Mutating a nanobody against a Streptomyces STAS domain protein

The target is a STAS domain-containing protein from an unclassified Streptomyces.

Target sequence: MGEATWVRTLPDLDGTRVIVCSGELDTATAGPLREALKAAELDGVDKTVVDLASVTFADSSLLNTLVQAHRRQRLVVVGPYHPQLSRLFQVTGTDIFFDPMRD

Starting nanobody, numbered sequentially along the chain: QVQLAESGGGLVQPGGSLRLSCSASGGISSIYLQGWYRQAPGKQRELVASILILDFELTNYADSVKGRFTISRDNVEKRVYLEMNNLKPEDTAVYYCNARQNYKNYWGQGTQVTVSS

Structure prediction before any mutation:
Amino acid sequence: MGEATWVRTLPDLDGTRVIVCSGELDTATAGPLREALKAAELDGVDKTVVDLASVTFADSSLLNTLVQAHRRQRLVVVGPYHPQLSRLFQVTGTDIFFDPMRD
Amino acid sequence: QVQLAESGGGLVQPGGSLRLSCSASGGISSIYLQGWYRQAPGKQRELVASILILDFELTNYADSVKGRFTISRDNVEKRVYLEMNNLKPEDTAVYYCNARQNYKNYWGQGTQVTVSS
């Protein structure tokens, strides 16, 4: 099997909800992420984390989803990002909103 | 407080094989991502292989190592392995074990792999 697309929400810890993504996130596959983000917003968690370390491809659907979620809740996006994702963030000017993994 | 320790590095000829091991201790009950990264002198640390550990396991590999490296995990002993075959000089780097728990990263001290004729 090539890359499966998965979105999984971890149990809340200290007001933080971590949403783990893997595979390819595009128009066809971003729905579960949008639903997980909406659930975190409605539940009123203190911080929502989107973990993209296992994501291998994304298009503007991911960017739009993350930007809209950032406007509605406290959102942290963590990497490291696949090179394709890093490139996407750079060319769209959105890298200022998504802090890459620090050493 | 996850603590990681790597072993298995060394000097090997091109085409050779090595097996890296990483042990984890401390509060390890909710680690959901483990992996191997490497850093060559003057370069940024890069992902080599990872294994996502949720209600399923999913492996990922850097393109440069696909077909040559295999990540695997022993859930009972809480160890992760990297089997490296057909090694090339380009694979020379310090290899670091990584574990992620509640989005936070933990790193080992690193183990040197040198591929040289």

All structures and binding changes described here are computed predictions, not experimental observations.

At first look, Tyr103Gln in the binder's CDR3 loop seems to hurt predicted binding badly. The tyrosine rests against the target's Thr16, Val18 and Val49 and hydrogen bonds to its Lys47. The mutant cannot be placed reliably on the target, perhaps because glutamine covers that largely nonpolar patch less well than a ring.

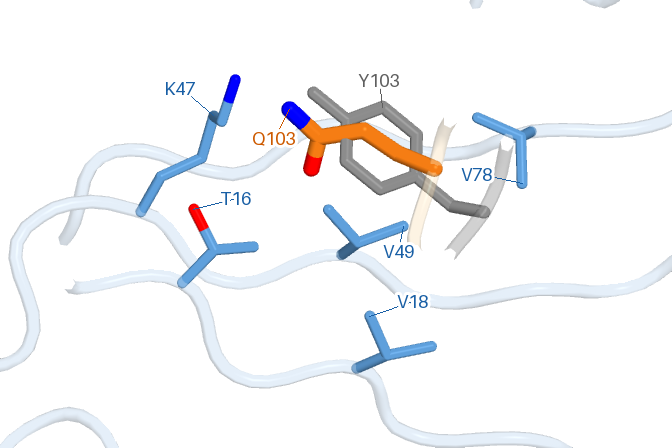
Tyr103Gln, with the old side chain in gray, the new one in orange, and target residues including Val18, Lys47 and Val49 in blue. Each close-up shows one of several predicted models, with close polar atoms joined by dashes; some don't hold up in repeat predictions, and the text doesn't count them.

The next mutant combines Tyr32Leu, Asp55Trp and Arg100Asn, and the computed verdict is strongly destabilizing. In the parent sequence, the best design so far, Tyr32 hydrogen bonds to target Asp51, Arg100 forms a salt bridge with that same aspartate, and Asp55 forms one with target Arg8. All these side chains change together and no dependable pose emerges, so no single mutation can take the blame.

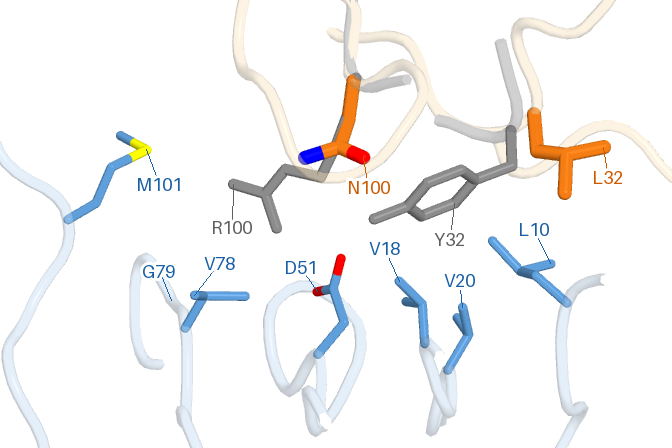
Tyr32Leu and Arg100Asn laid onto the parent's pose, near target Leu10, Val20 and Asp51.

With Tyr103Thr, predicted binding deteriorates sharply versus the parent sequence. The mutant's placement is uncertain. Threonine keeps a hydroxyl, but is probably too short to span the target's Val18, Val49 and Lys47 as tyrosine does.

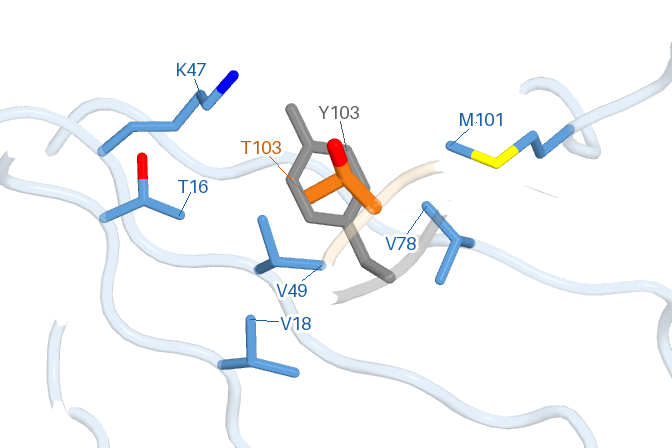
Tyr103Thr beside target Thr16, Val18, Lys47 and Val49.

With Phe56Tyr, Asn102Ala and Tyr103Ile in place, the target is predicted to be engaged less well. Binder position 56 trades contact with target Trp6 for a hydrogen bond to Arg8, Ala102 gives up target Leu13, and Ile103 settles against target Val49, Val78 and Met101. The binder shifts, and its Asp55 loses the salt bridge to Arg8. The new contacts apparently do not repay these losses.

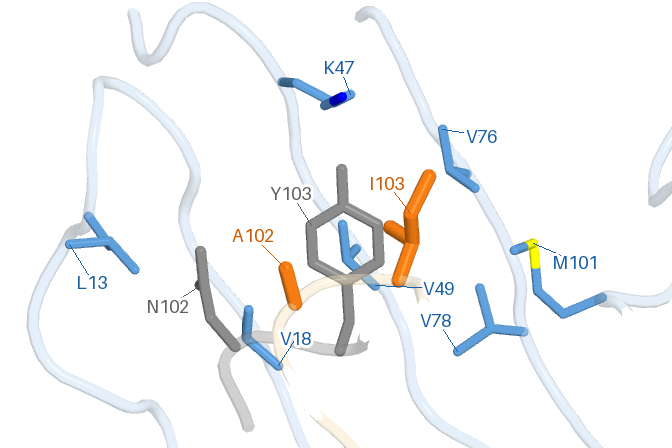
Tyr103Ile and Asn102Ala near target Leu13, Val49, Val78 and Met101.

If the binder acquires Arg100Phe and Asn105Ile, the complex is expected to be far less stable. Asn105 has no steady contact to lose, whereas Arg100 pairs with target Asp51 and hydrogen bonds to the backbone of target Gly79. Phenylalanine can do neither, making it the likelier culprit, though there is no reliable pose to check.

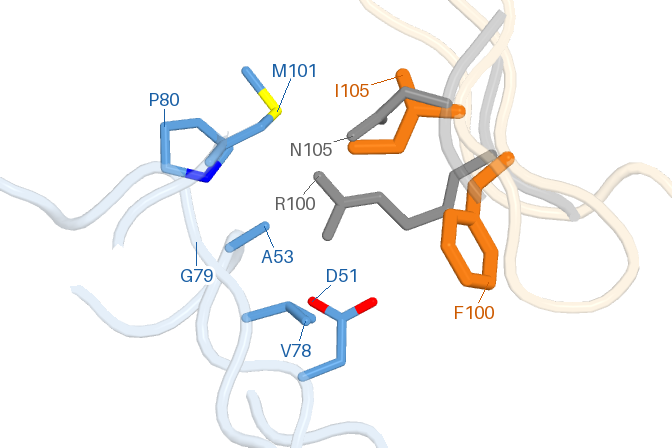
Arg100Phe and Asn105Ile laid onto the parent's pose, near target Asp51, Gly79 and Pro80.

Phe56Tyr alone, in CDR2, is flagged for a predicted loss of affinity. Contact with target Trp6 again gives way to a hydrogen bond with Arg8, the binder shifts, and its Asp55 salt bridge disappears. One added hydroxyl can evidently rearrange an interface, and the bond it makes may be worth less than those it displaces.

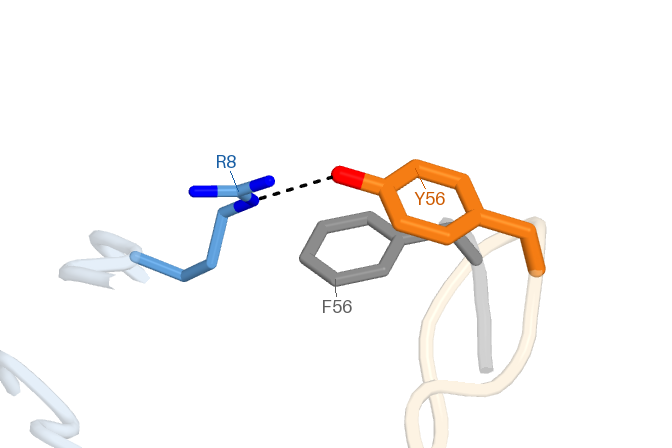
Phe56Tyr beside target Arg8, with the old binder laid onto the new pose.

Pairing Phe56Tyr with Tyr103Asn seems to hurt modelled binding severely, leaving no clear docking position. The drop exceeds that of Phe56Tyr alone, suggesting that small, polar asparagine is a poor substitute for the ring over target Val18 and Val49.

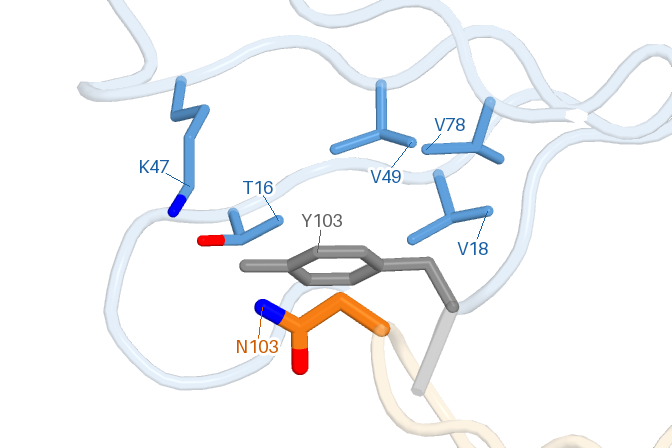
Tyr103Asn laid onto the parent's pose, near target Val18, Lys47 and Val49.

For Arg100Ile, the predicted verdict is heavily destabilizing. No trustworthy pose results, but isoleucine has neither the charge nor the hydrogen bond donors that arginine offers target Asp51 and Gly79. This single mutation suggests that the aspartate needs a polar partner.

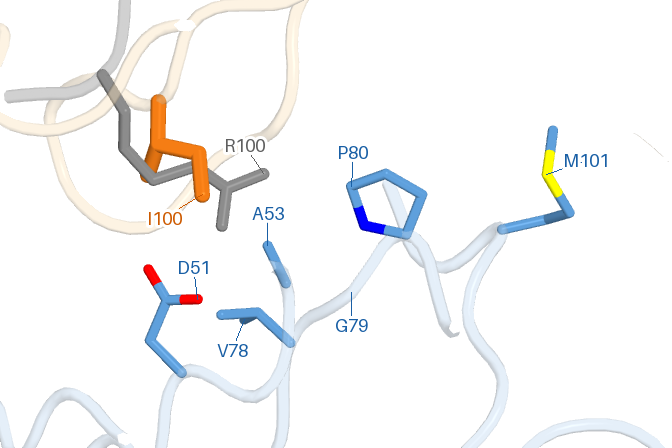
Arg100Ile near target Asp51, Val78 and Gly79.

With Leu52Ile and Arg100His, predicted binding improves over the parent sequence. In CDR2, Leu52 only grazes the target, while Ile52 sits against its Trp6. His100 replaces the salt bridge to target Asp51 with a hydrogen bond, so the aspartate still has a partner. Binder Leu58 also reaches Trp6, and Tyr32 and Asn102 pick up target Val18 and Thr16, respectively. Tyr103 leaves both of those residues and loses its hydrogen bond to Lys47. Neither mutation can be credited alone, and both join the parent sequence.

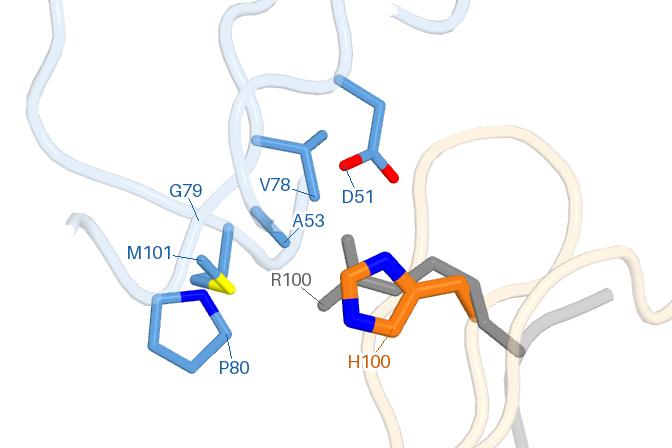
Arg100His near target Asp51, Ala53 and Gly79.

With Tyr103Gln in this new parent sequence, the target is engaged less well in the prediction. Tyrosine here leans on target Lys47, and glutamine keeps that contact while adding a hydrogen bond, so the contacts do not explain the loss. The penalty is milder than before, possibly because the ring now does less.

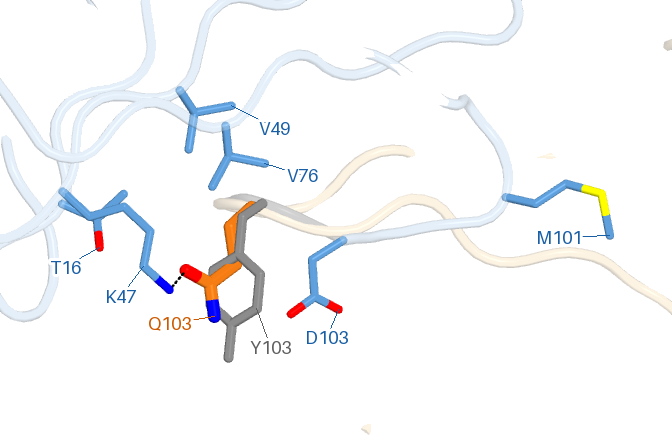
Tyr103Gln near target Lys47, Val49 and Val76.

Should the binder take on Tyr32Trp, Asn102Leu and Tyr106Thr, the complex is expected to be much less stable. Tyr32, in CDR1, nestles among target Leu10, Val18 and Val20 while hydrogen bonding to Asp51. Binder Asn102 touches target Thr16, and Tyr106 has no lasting contact. Bulkier tryptophan may fit the Tyr32 site poorly, but with several mutations and no settled pose, that remains a guess.

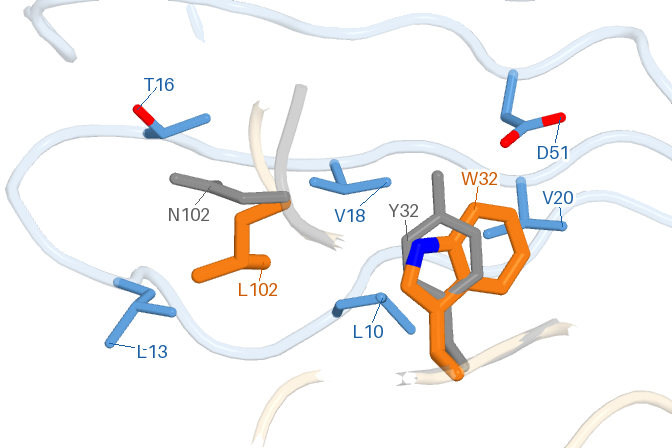
Tyr32Trp and Asn102Leu laid onto the parent's pose, near target Leu10, Thr16, Val20 and Asp51.

Asn105Tyr draws a flag for a large predicted loss of affinity. In the current parent sequence, Asn105 hydrogen bonds to the backbone of target Gly79. Tyrosine instead lies across target Val78, Gly79 and Pro80, while binder Asn102 loses hold of Thr16. The ring may gain its contacts at the expense of the rest of the loop.

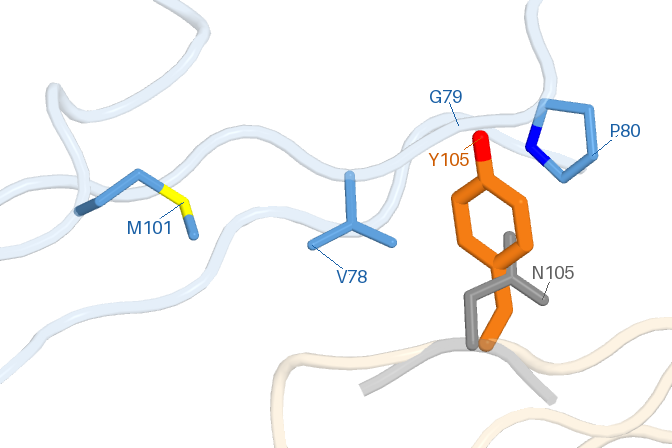
Asn105Tyr beside target Val78, Gly79, Pro80 and Met101.

Tyr103Gln together with Asn105Tyr appears to damage predicted binding greatly. The mutations alter the binder's contacts with target Lys47 and Gly79, and no convincing arrangement of the complex emerges. Each is unfavorable alone, and neither rescues the other.

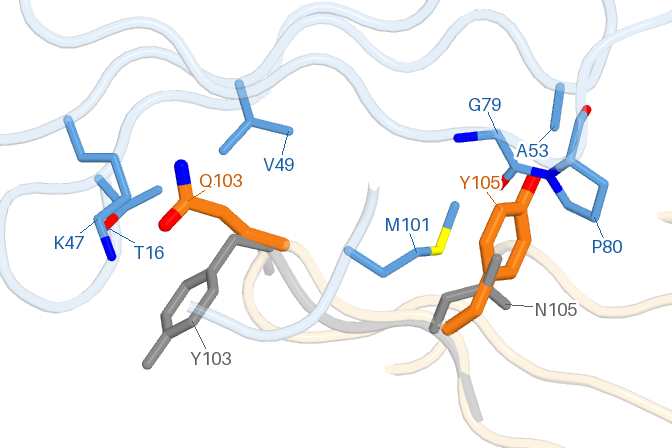
Asn105Tyr and Tyr103Gln laid onto the parent's pose, near target Lys47, Gly79 and Pro80.

For Asn102Leu, Tyr103Gln and Asn105Tyr combined, the computed verdict is stabilizing. Leu102 presses against target Leu13 and Thr16, Gln103 hydrogen bonds to target Lys47 and touches Val49 and Val76, and Tyr105 covers target Val78 through Pro80. Elsewhere, binder Ser50 gains a hydrogen bond to target Ser54, and Phe56 leaves Trp6.

Only Asn102Leu separates this mutant from the previous one, so leucine makes the difference in this setting. It plausibly gives CDR3 a hydrophobic anchor that lets its neighbors settle. All three mutations enter the parent sequence.

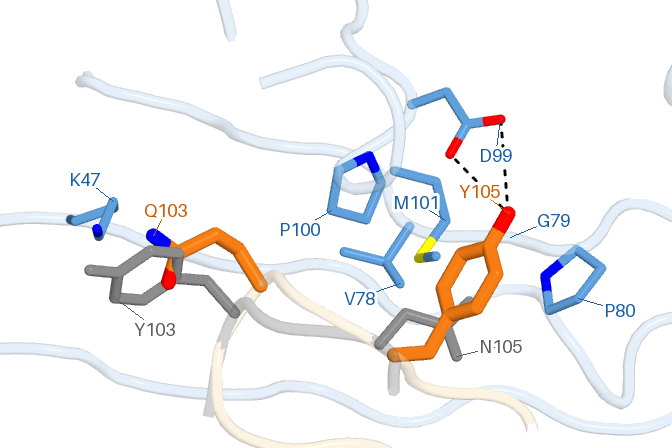
Asn105Tyr and Tyr103Gln near target Lys47, Val78, Pro80 and Met101.

With Gln103Glu, predicted binding improves over that parent sequence. The hydrogen bond to target Lys47 becomes a salt bridge, contact with Val76 stays while Val49 drops away, and binder Gln44 meets target Pro83. Glutamate is nearly the same shape as glutamine, so its negative charge is the likely cause. The mutation is kept.

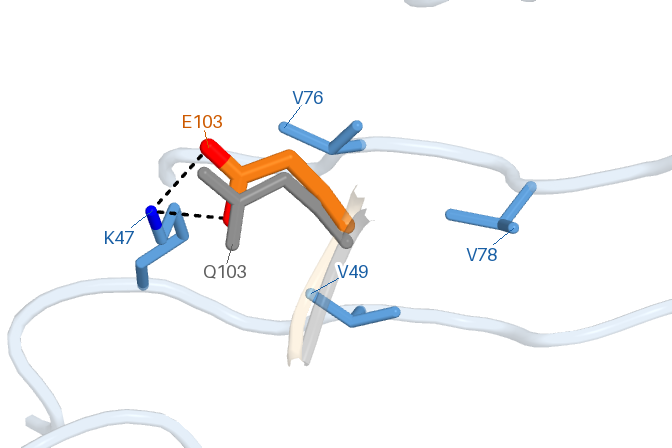
Gln103Glu beside target Lys47, Val49, Val76 and Val78.

With Glu103Leu in place, the modelled binder engages the target less well. Leucine still touches target Lys47 and Val76 but cannot form the salt bridge, which supports a role for charge here. Glu103 stays.

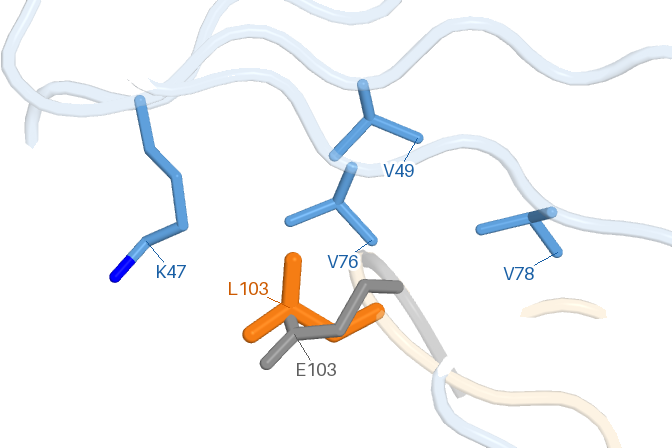
Glu103Leu beside target Lys47, Val49, Val76 and Val78.

The best design overall carries Leu52Ile, Arg100His, Asn102Leu, Tyr103Glu and Asn105Tyr. It is predicted to bind far better than the starting nanobody, with a confidently modelled interface.

Final sequence: QVQLAESGGGLVQPGGSLRLSCSASGGISSIYLQGWYRQAPGKQRELVASIIILDFELTNYADSVKGRFTISRDNVEKRVYLEMNNLKPEDTAVYYCNAHQLEKYYWGQGTQVTVSS

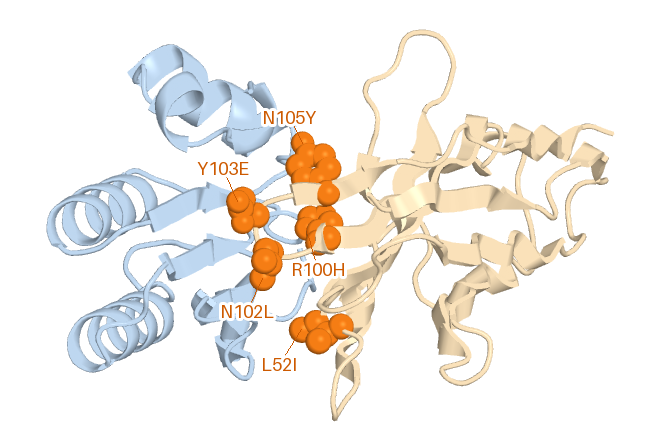
The whole final complex, with the target in pale blue, the binder in pale orange, and side chains that differ from the start as orange spheres.

Against this target, the predictions favor a binder that covers nonpolar surface while giving nearby charges a partner. Target Asp51 is served by hydrogen bonds from binder His100 and Tyr32, whose ring also covers target Leu10, Val18 and Val20. Target Lys47 is best met by glutamate at binder position 103 in the remodelled loop, although the starting loop prefers tyrosine to every replacement tried. The favored nonpolar contacts put binder Ile52 and Leu58 on target Trp6, Leu102 on target Leu13 and Thr16, and Tyr105 on target Val78 through Pro80, with framework Tyr37 and Trp107 also meeting that proline.

The predictions argue against a purely hydrophobic side chain at binder position 100, tyrosine at 56, and Tyr105 without Leu102. Tyr32 seems worth keeping, though it is only ever replaced alongside other residues. They also favor judging CDR3 mutations in combination, since substitutions that lower predicted binding alone can belong to a better loop.